User: The target is bacterial 6-carboxy-5,6,7,8-tetrahydropterin synthase: MPGIYDICVQDHFAAAHSLRGYDGNCSNLHGHNWVIEAHIRCTKLNQLGMGIDFRDVKGVVKDVLSKLDHTNLNEVAEFGSINPTAENLAKFLYSELSRRLNTEFIKVQKIMVFESPGCGSSYQEI

The starting minibinder is: NLSEKQRKEIRKFIEHLRVMIGKDEEEKEELEKEGSPEALEEAAETQKKIENMERMIRMFEEQL

A model of the two together, with the target as the first chain:
């Protein structure tokens, strides 16, 4: 049976958000230091024994997060019609990172988003 | 109504934003000093980030 390698890359960003009510009311604005974990599966290693270079993964992650860092997430286009919850952030990041990182041998498996230490949500597709 | 603990947390985040604005202002000044078309475009993008953070601070201050 072929082996599978999983890698994890962690990064963070600071952003504010508020959660819109079902009747259109806004909650108070809150600021958080968000931590994310990208879990990436590799089915082959390159000639140096790496599934993917951590520097490349961290570079892609940082570029995606730079669009969220020090913003009000409610004003980011992707969250114009949905609340910027940890769950929706995880799904958004899963989609963006998959588009940039996935190859025949590399797959984003799961994204975890922590709104605060010990409080996180994840998104994955089966 | 916000508690005093919540007000303290908001003020702390405002302070964090002000620190980041200061860093971005320094970066913008260096880019403007360089003056190439590419540097000036990057300075304009940095200015947009500063303005977004300033707007966020005003929104937080309205909650206090």
């Amino acid at each position: 049976m072929p082996g599978i390698y999983d890698i994890c890359v962690q990064d963070h960003f600071a952003a504010a958000h508020s959660l819109r009510g079902y009747d259109g009311n806004c909650s108070n604005l809150h600021g958080h230091n968000w931590v994310i974990e990208a879990h990436i599966r590799c089915t082959k290693l390159n000639q140096l024994g790496m599934g993917i270079d951590f520097r490349d993964v961290k570079g892609v992650v940082k570029d995606v997060l730079s669009k969220l860092d020090h913003t009000n997430l409610n004003e980011v286009a992707e969250f114009g019609s949905i609340n910027p919850t940890a769950e929706n952030l995880a799904k958004f990041l899963y989609s963006e990172l998959s588009r940039r990182l996935n190859t025949e041998f590399i797959k984003v498996q799961k994204i975890m988003v922590f709104e605060s230490p010990g409080c996180g949500s994840s998104y994955q597709e089966i | 109504n916000l508690s005093e603990k919540q007000r303290k947390e908001i003020r702390k985040f405002i302070e964090h934003l002000r620190v980041m604005i200061g860093k971005d202002e320094e970066e913008k000044e260096e880019l403007e000093k360089e003056g190439s078309p590419e540097a000036l475009e990057e300075a304009a993008e940095t200015q947009k980030k500063i303005e977004n953070m300033e707007r966020m601070i005003r929104m937080f201050e309205e909650q206090l």

Reply: Every structure and every effect on binding discussed here is computed, not measured.

User: What happens with Arg55→Leu and Met56→Ser in the binder's second helix? Arg55 forms a salt bridge with target Glu75, and Met56 rests against target Thr71 and Asn72.

Reply: Predicted affinity decreases, so the starting design remains the incumbent, the best design so far. The mutant has no reliable bound structure, but leucine cannot form a salt bridge and serine offers little packing surface, so either loss could matter.

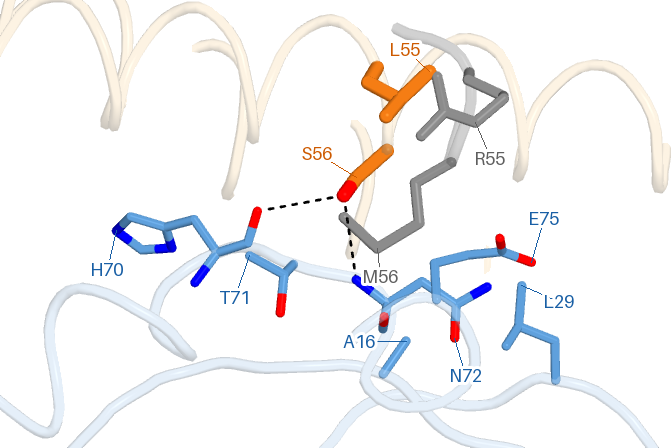
Arg55→Leu and Met56→Ser near target Thr71, Asn72 and Glu75, with old side chains gray, new ones orange and target residues blue. In every panel, a dashed line is a polar contact in that particular model; a bond that most other predictions lack is treated as absent in the text.

User: What about Phe13→Leu and Phe60→Ile? Phe13, in the binder's first helix, lies against target Ala14, Ala15 and Gly31. Phe60, in the second, meets target Ala16, Leu29 and His30.

Reply: The pair is predicted to be deleterious, and the binder's placement becomes uncertain. Alanine and glycine leave a fairly flat surface on the target's strands, which these smaller, branched side chains may cover poorly.

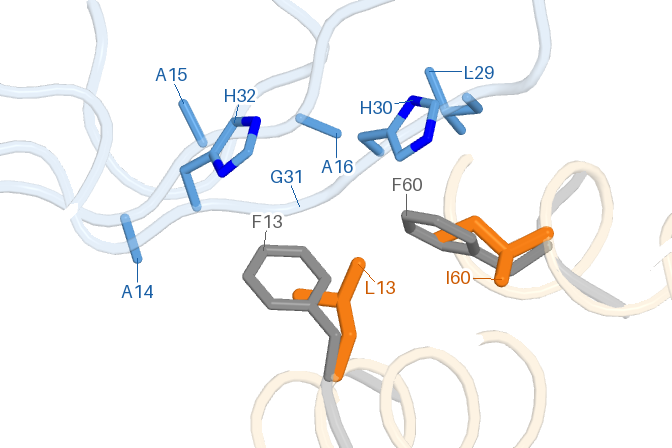
Phe13→Leu and Phe60→Ile, overlaid on the incumbent's pose, near target Ala14, Ala16, Leu29 and Gly31.

User: And Phe13→Met with Met20→Lys? Phe13 covers that alanine and glycine patch, while Met20, further along the binder's first helix, touches target His70.

Reply: This mutant is predicted to be damaging. No dependable complex emerges, and the cost could lie in the missing ring, the new charge near target His70, or both.

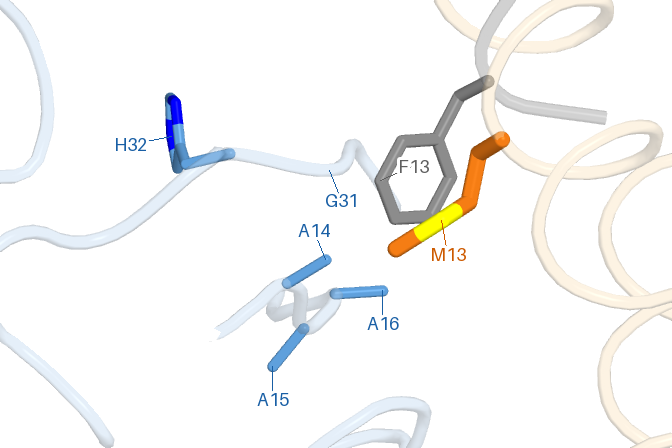
Phe13→Met beside target Ala14, Ala15 and Gly31.

User: Suppose Phe13→Met, on the same patch, comes with His16→Tyr. Binder His16, in the first helix, leans on target His70 and hydrogen bonds to it.

Reply: Predicted affinity decreases, with no clear docking arrangement. Tyrosine may be too long to keep histidine's hydrogen bond, though its effect cannot be separated from the loss of Phe13.

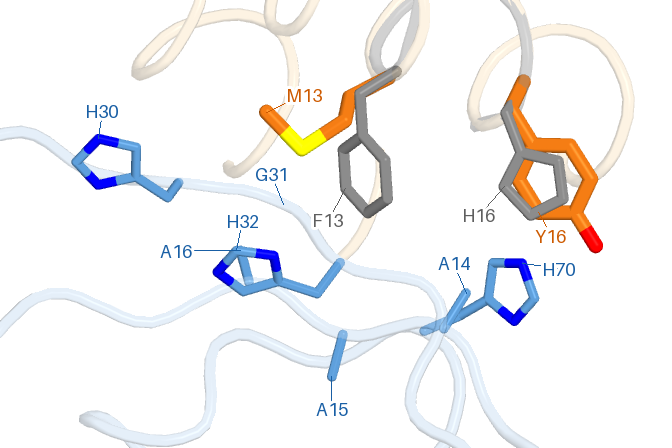
Phe13→Met and His16→Tyr, overlaid on the incumbent's pose, near target Ala14, Gly31 and His70.

User: How do Met20→Gln and Met59→Gln fare? Met20 contacts target His70, and Met59, in the binder's second helix, contacts target Leu29.

Reply: Predicted affinity increases greatly, and this mutant becomes the incumbent. Each glutamine keeps its predecessor's contact, and binder His16 now also touches target Ala14. Glutamine has roughly methionine's reach with a polar tip, which may suit partly exposed sites beside the target's loops. The contacts alone do not explain so large a gain or show which substitution supplies it.

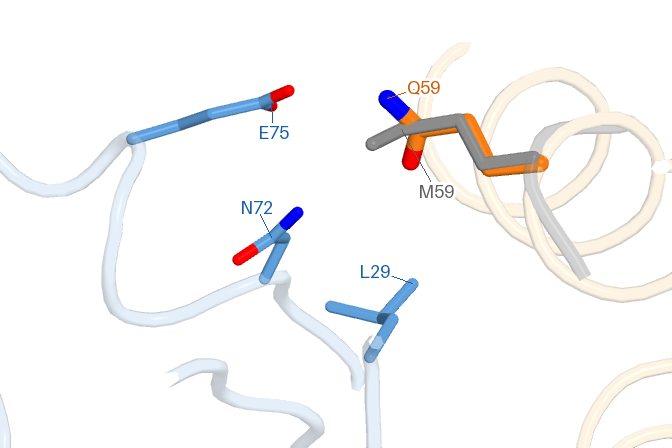
Met59→Gln near target Leu29, Asn72 and Glu75.

User: On that background, what do Phe13→Asn and Phe60→Ile do? The old rings span the target's flat patch and its neighbors Leu29 and His30.

Reply: They are predicted to be strongly deleterious. The binder cannot be placed with confidence, plausibly because both side chains shrink and asparagine brings a polar group to a nonpolar contact.

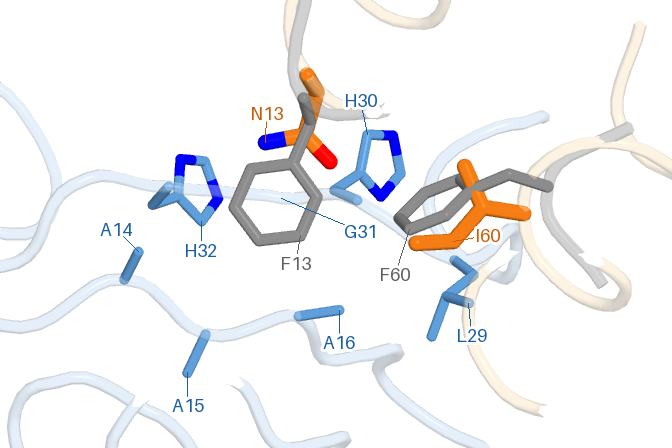
Phe13→Asn and Phe60→Ile, overlaid on the incumbent's pose, near target Ala14, Ala15, Leu29 and His30.

User: What about Ile10→Met with Phe13→Leu in the binder's first helix? Ile10 has no consistent target contact, while Phe13 sits on the flat patch.

Reply: Predicted affinity decreases sharply, leaving the binding mode unresolved. Losing Phe13 is the likelier cause, since other unfavorable mutants share that loss, but Met10 could contribute.

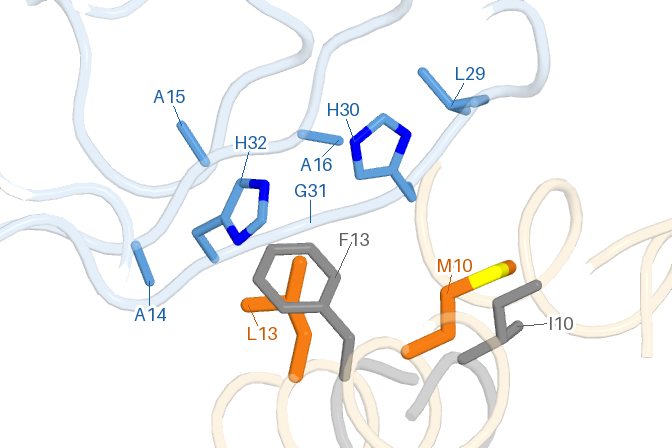
Ile10→Met and Phe13→Leu near target Ala14, Ala15, Leu29 and Gly31.

User: And Gln20→Met with Phe60→Met? Gln20 touches target His70, and Phe60 touches target Ala16, Leu29 and His30.

Reply: The combination is predicted to be about neutral, so the incumbent stays. Met20 keeps target His70, and Met60 keeps target Leu29 and His30 but not Ala16. Binder Gln59 gains a hydrogen bond to target Glu75, while binder His16 loses target Ala14. Flexible methionine seems a workable replacement at position 60, although opposing effects may cancel.

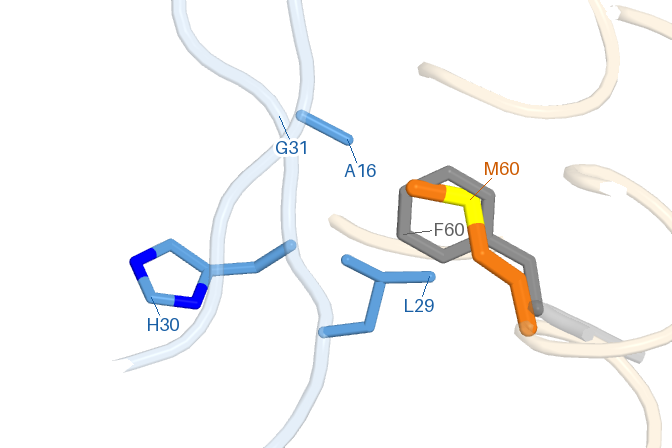
Phe60→Met beside target Ala16, Leu29 and His30.

User: What follows from Gln6→Arg and Phe60→Tyr? Gln6, in the binder's first helix, has no lasting target contact, and Phe60 nestles among target Ala16, Leu29 and His30.

Reply: This pair is predicted to be severely damaging, and it yields no trustworthy structure of the complex. Tyrosine's hydroxyl may lack room or a partner, and the added positive charge could also be unfavorable.

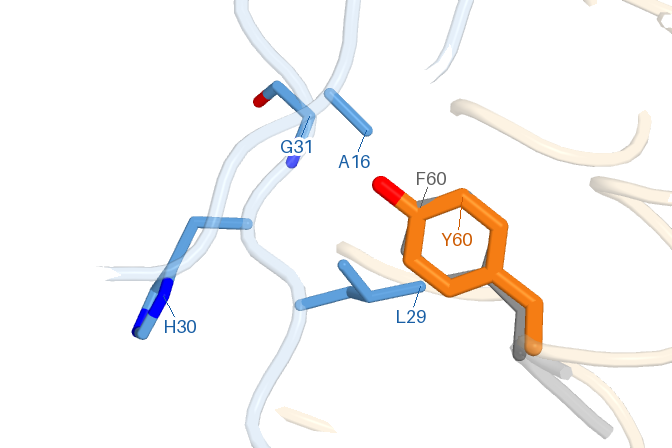
Phe60→Tyr beside target Ala16, Leu29 and His30.

User: How about Phe13→Val and His16→Asn? Phe13 covers the flat patch, and His16 touches target Ala14 and His70, hydrogen bonding to the latter.

Reply: There is a large decrease in predicted affinity. The new contacts are uncertain, but both replacements are smaller and may fall short of their partners. Valine also tends to be a poor helix former.

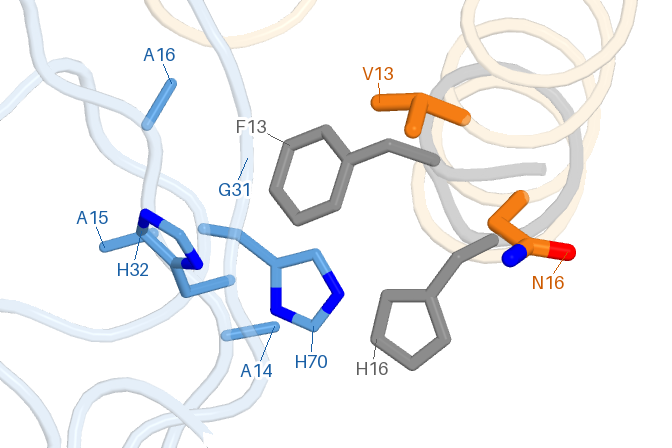
Phe13→Val and His16→Asn near target Ala14, Gly31 and His70.

User: What do Gln20→Trp and Met53→Ser do? The old residues contact target His70 from the binder's first and second helices, respectively.

Reply: They are predicted to be highly deleterious, with no settled position for the binder. Tryptophan may crowd target His70 on one side while serine withdraws nonpolar support on the other.

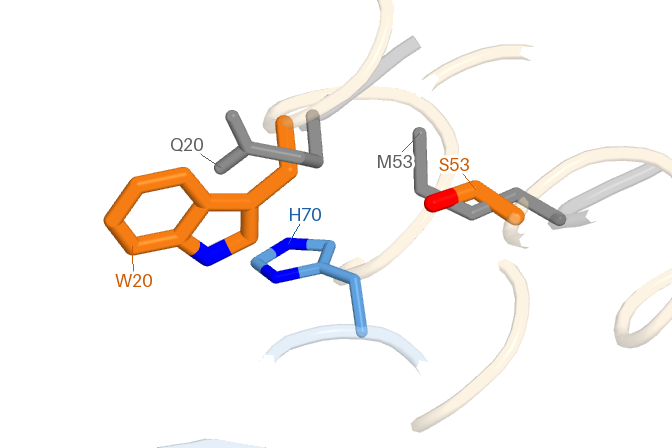
Gln20→Trp and Met53→Ser around target His70.

User: And Gln6→Glu with Phe60→Met? Gln6 has no regular target partner, while Phe60 meets target Ala16, Leu29 and His30.

Reply: This mutant is predicted to be beneficial and takes over as the incumbent. Met60 touches target Leu29 and His30, and binder Phe13 picks up target Ala16. Glu6 makes no consistent contact, so any contribution is probably indirect, perhaps through charge or helix stability. Met60 has a different companion here than in the neutral mutant, so neither substitution earns sole credit.

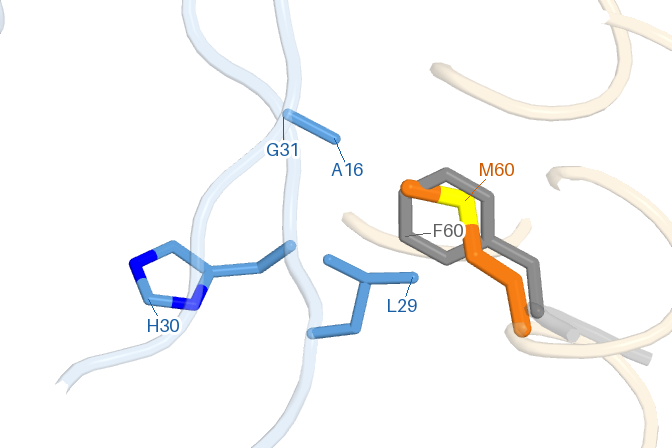
Phe60→Met near target Ala16, Leu29, His30 and Gly31.

User: What about Arg55→Phe and Gln59→Trp? Arg55 pairs with target Glu75, and Gln59 lies against target Leu29.

Reply: Predicted affinity decreases steeply, and no convincing bound arrangement appears. The salt bridge is no longer possible, and bulky aromatics probably suit the polar surface around target Asn72 and Glu75 poorly.

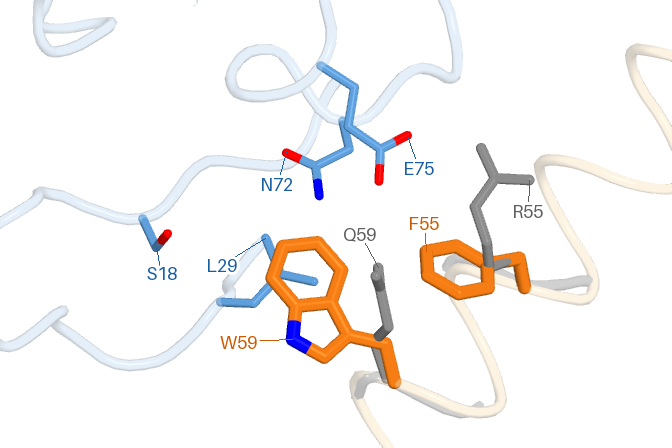
Arg55→Phe and Gln59→Trp, overlaid on the incumbent's pose, near target Leu29, Asn72 and Glu75.

User: How do His16→Lys and Met60→Trp compare? His16 touches target Ala14 and hydrogen bonds to target His70, while Met60 contacts target Leu29 and His30.

Reply: Together they are predicted to be very damaging. The geometry is unresolved, but lysine may fail to reproduce histidine's hydrogen bond, and tryptophan may overfill a site that accepts phenylalanine or methionine.

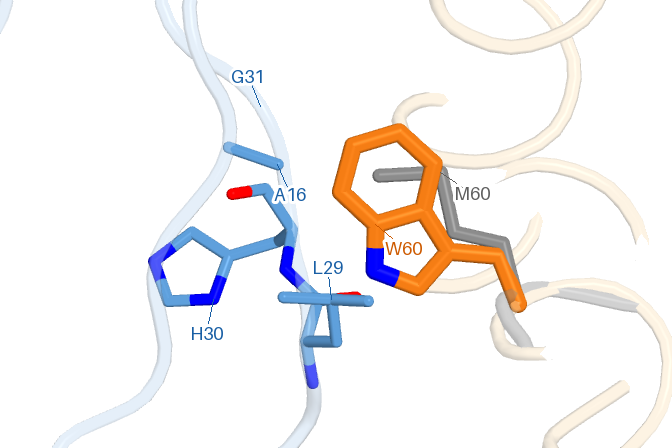
Met60→Trp, overlaid on the incumbent's pose, near target Ala16, Leu29 and His30.

User: And Phe13→Leu with Met56→Tyr? Phe13 now covers target Ala14, Ala15, Ala16 and Gly31, and Met56 meets target Ala16, Thr71 and Asn72.

Reply: Predicted affinity decreases greatly, and the interface cannot be modelled reliably. Leucine may leave the flat patch partly uncovered, while tyrosine may be too bulky for position 56.

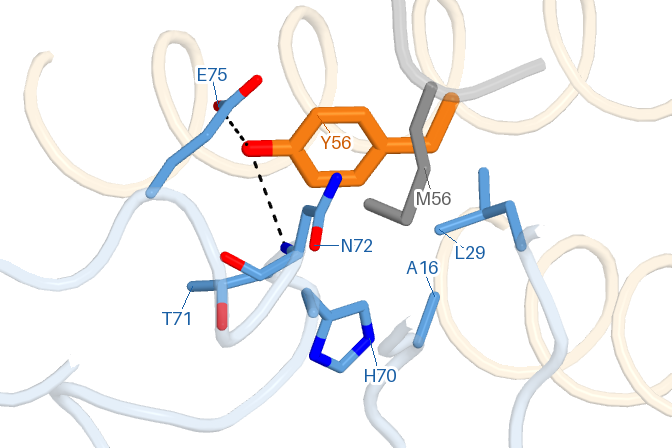
Met56→Tyr near target Ala16, Thr71 and Asn72.

User: What happens with Asn52→Thr and Met56→Leu in the binder's second helix? Asn52 has no persistent target contact, and Met56 touches target Ala16, Thr71 and Asn72.

Reply: The pair is predicted to be advantageous, making this mutant the incumbent. Thr52 reaches target Thr71, and Leu56 keeps methionine's partners while adding target Leu29. Binder Gln59 trades target Leu29 for hydrogen bonds to target Asn72 and Glu75. Binder Leu17 gains target His70, and binder Phe13 gives up target Ala16. Compact leucine may fit snugly between the target's loops and free Gln59 for polar partners, though Thr52 may share the credit.

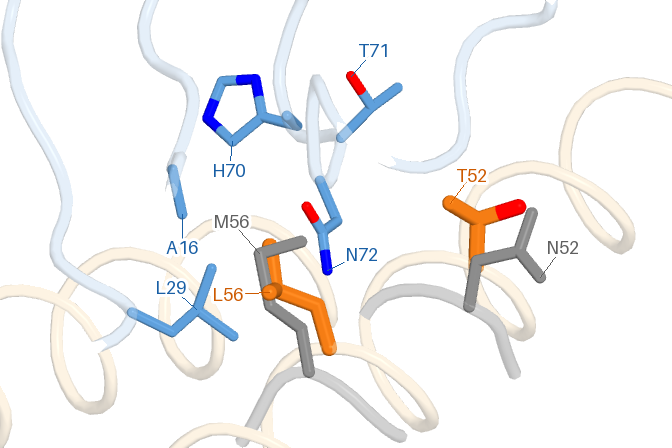
Asn52→Thr and Met56→Leu near target Ala16, Leu29, Thr71 and Asn72.

User: What about Lys12→Ala and Phe13→Trp in the binder's first helix? Lys12 has no stable target contact, and Phe13 rests on target Ala14, Ala15 and Gly31.

Reply: Predicted affinity decreases. Trp13 keeps those partners and adds target His32, but binder Leu17 loses target His70, and binder Met60 loses the contact it makes with target Ala16 in the incumbent. The larger ring may prop neighboring parts of the interface apart, although an effect of Ala12 cannot be excluded.

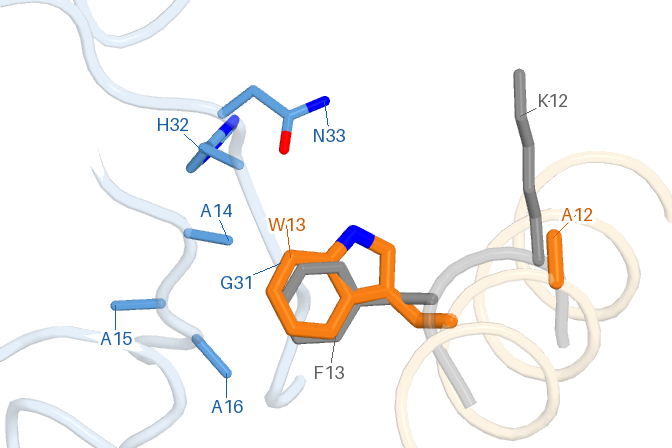
Lys12→Ala and Phe13→Trp near target Ala14, Ala15, Gly31 and His32.

User: And Ile10→Phe with Met53→Leu? Ile10 now just grazes target Asn28 and Leu29, and Met53 touches target His70.

Reply: This mutant is predicted to be strongly deleterious. Phe10 meets target Leu29 and His30, Leu53 retains target His70, and binder His16 gains packing there too. However, binder Leu2, Thr52 and Met60 lose target Asn28, Thr71 and Ala16, respectively. These scattered losses suggest that the binder shifts to accommodate one or both substitutions.

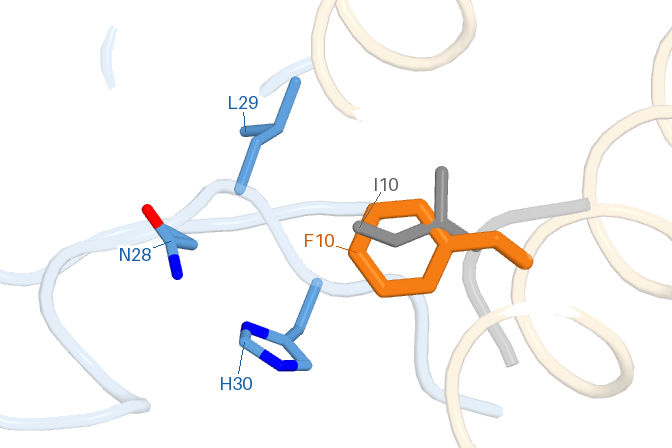
Ile10→Phe beside target Asn28, Leu29 and His30.

User: Which design is best overall?

Reply: It is the incumbent carrying Gln6→Glu, Met20→Gln, Asn52→Thr, Met56→Leu, Met59→Gln and Phe60→Met. Its predicted affinity is far above that of the starting design, and its interface is modelled with confidence.

Its sequence is: NLSEKERKEIRKFIEHLRVQIGKDEEEKEELEKEGSPEALEEAAETQKKIETMERLIRQMEEQL

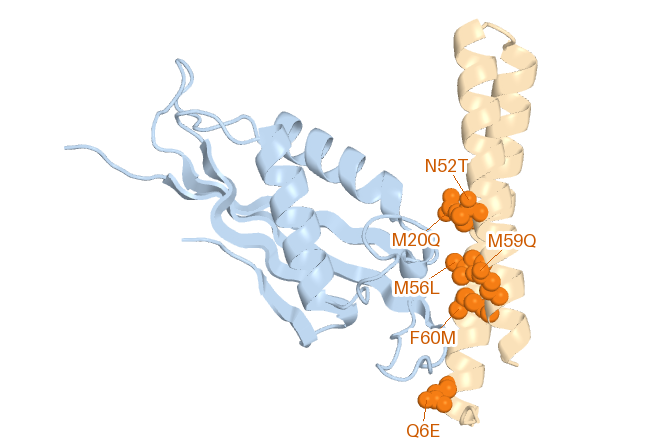
The whole final complex, with the target pale blue, the binder pale orange and side chains that differ from the start as orange spheres.

User: What does this target want from a binder?

Reply: The predictions favor a closely fitted nonpolar center. That means phenylalanine at binder position 13 over target Ala14, Ala15 and Gly31, leucine at 56 among target Ala16, Leu29, Thr71 and Asn72, and methionine or phenylalanine at 60 against target Ala16, Leu29 and His30. They also favor surrounding target His70 with a hydrogen bond from binder His16 and packing from binder Leu17, Gln20 and Met53.

Around that center, the preferred side chains are mostly polar. Binder Arg55 pairs with target Glu75, binder Gln59 hydrogen bonds to target Asn72 and Glu75, and binder Gln63 hydrogen bonds to the backbone of target Leu29. Binder Thr52 and Leu2 add packing against target Thr71 and Asn28, respectively.

Because the substitutions come in pairs, each single-position lesson is an inference. Still, the predictions disfavor replacing binder Phe13, His16, Met53 or Arg55, placing serine at 56 or isoleucine at 60, introducing aromatics at 10, 20, 56 or 59, and going larger than phenylalanine at 60.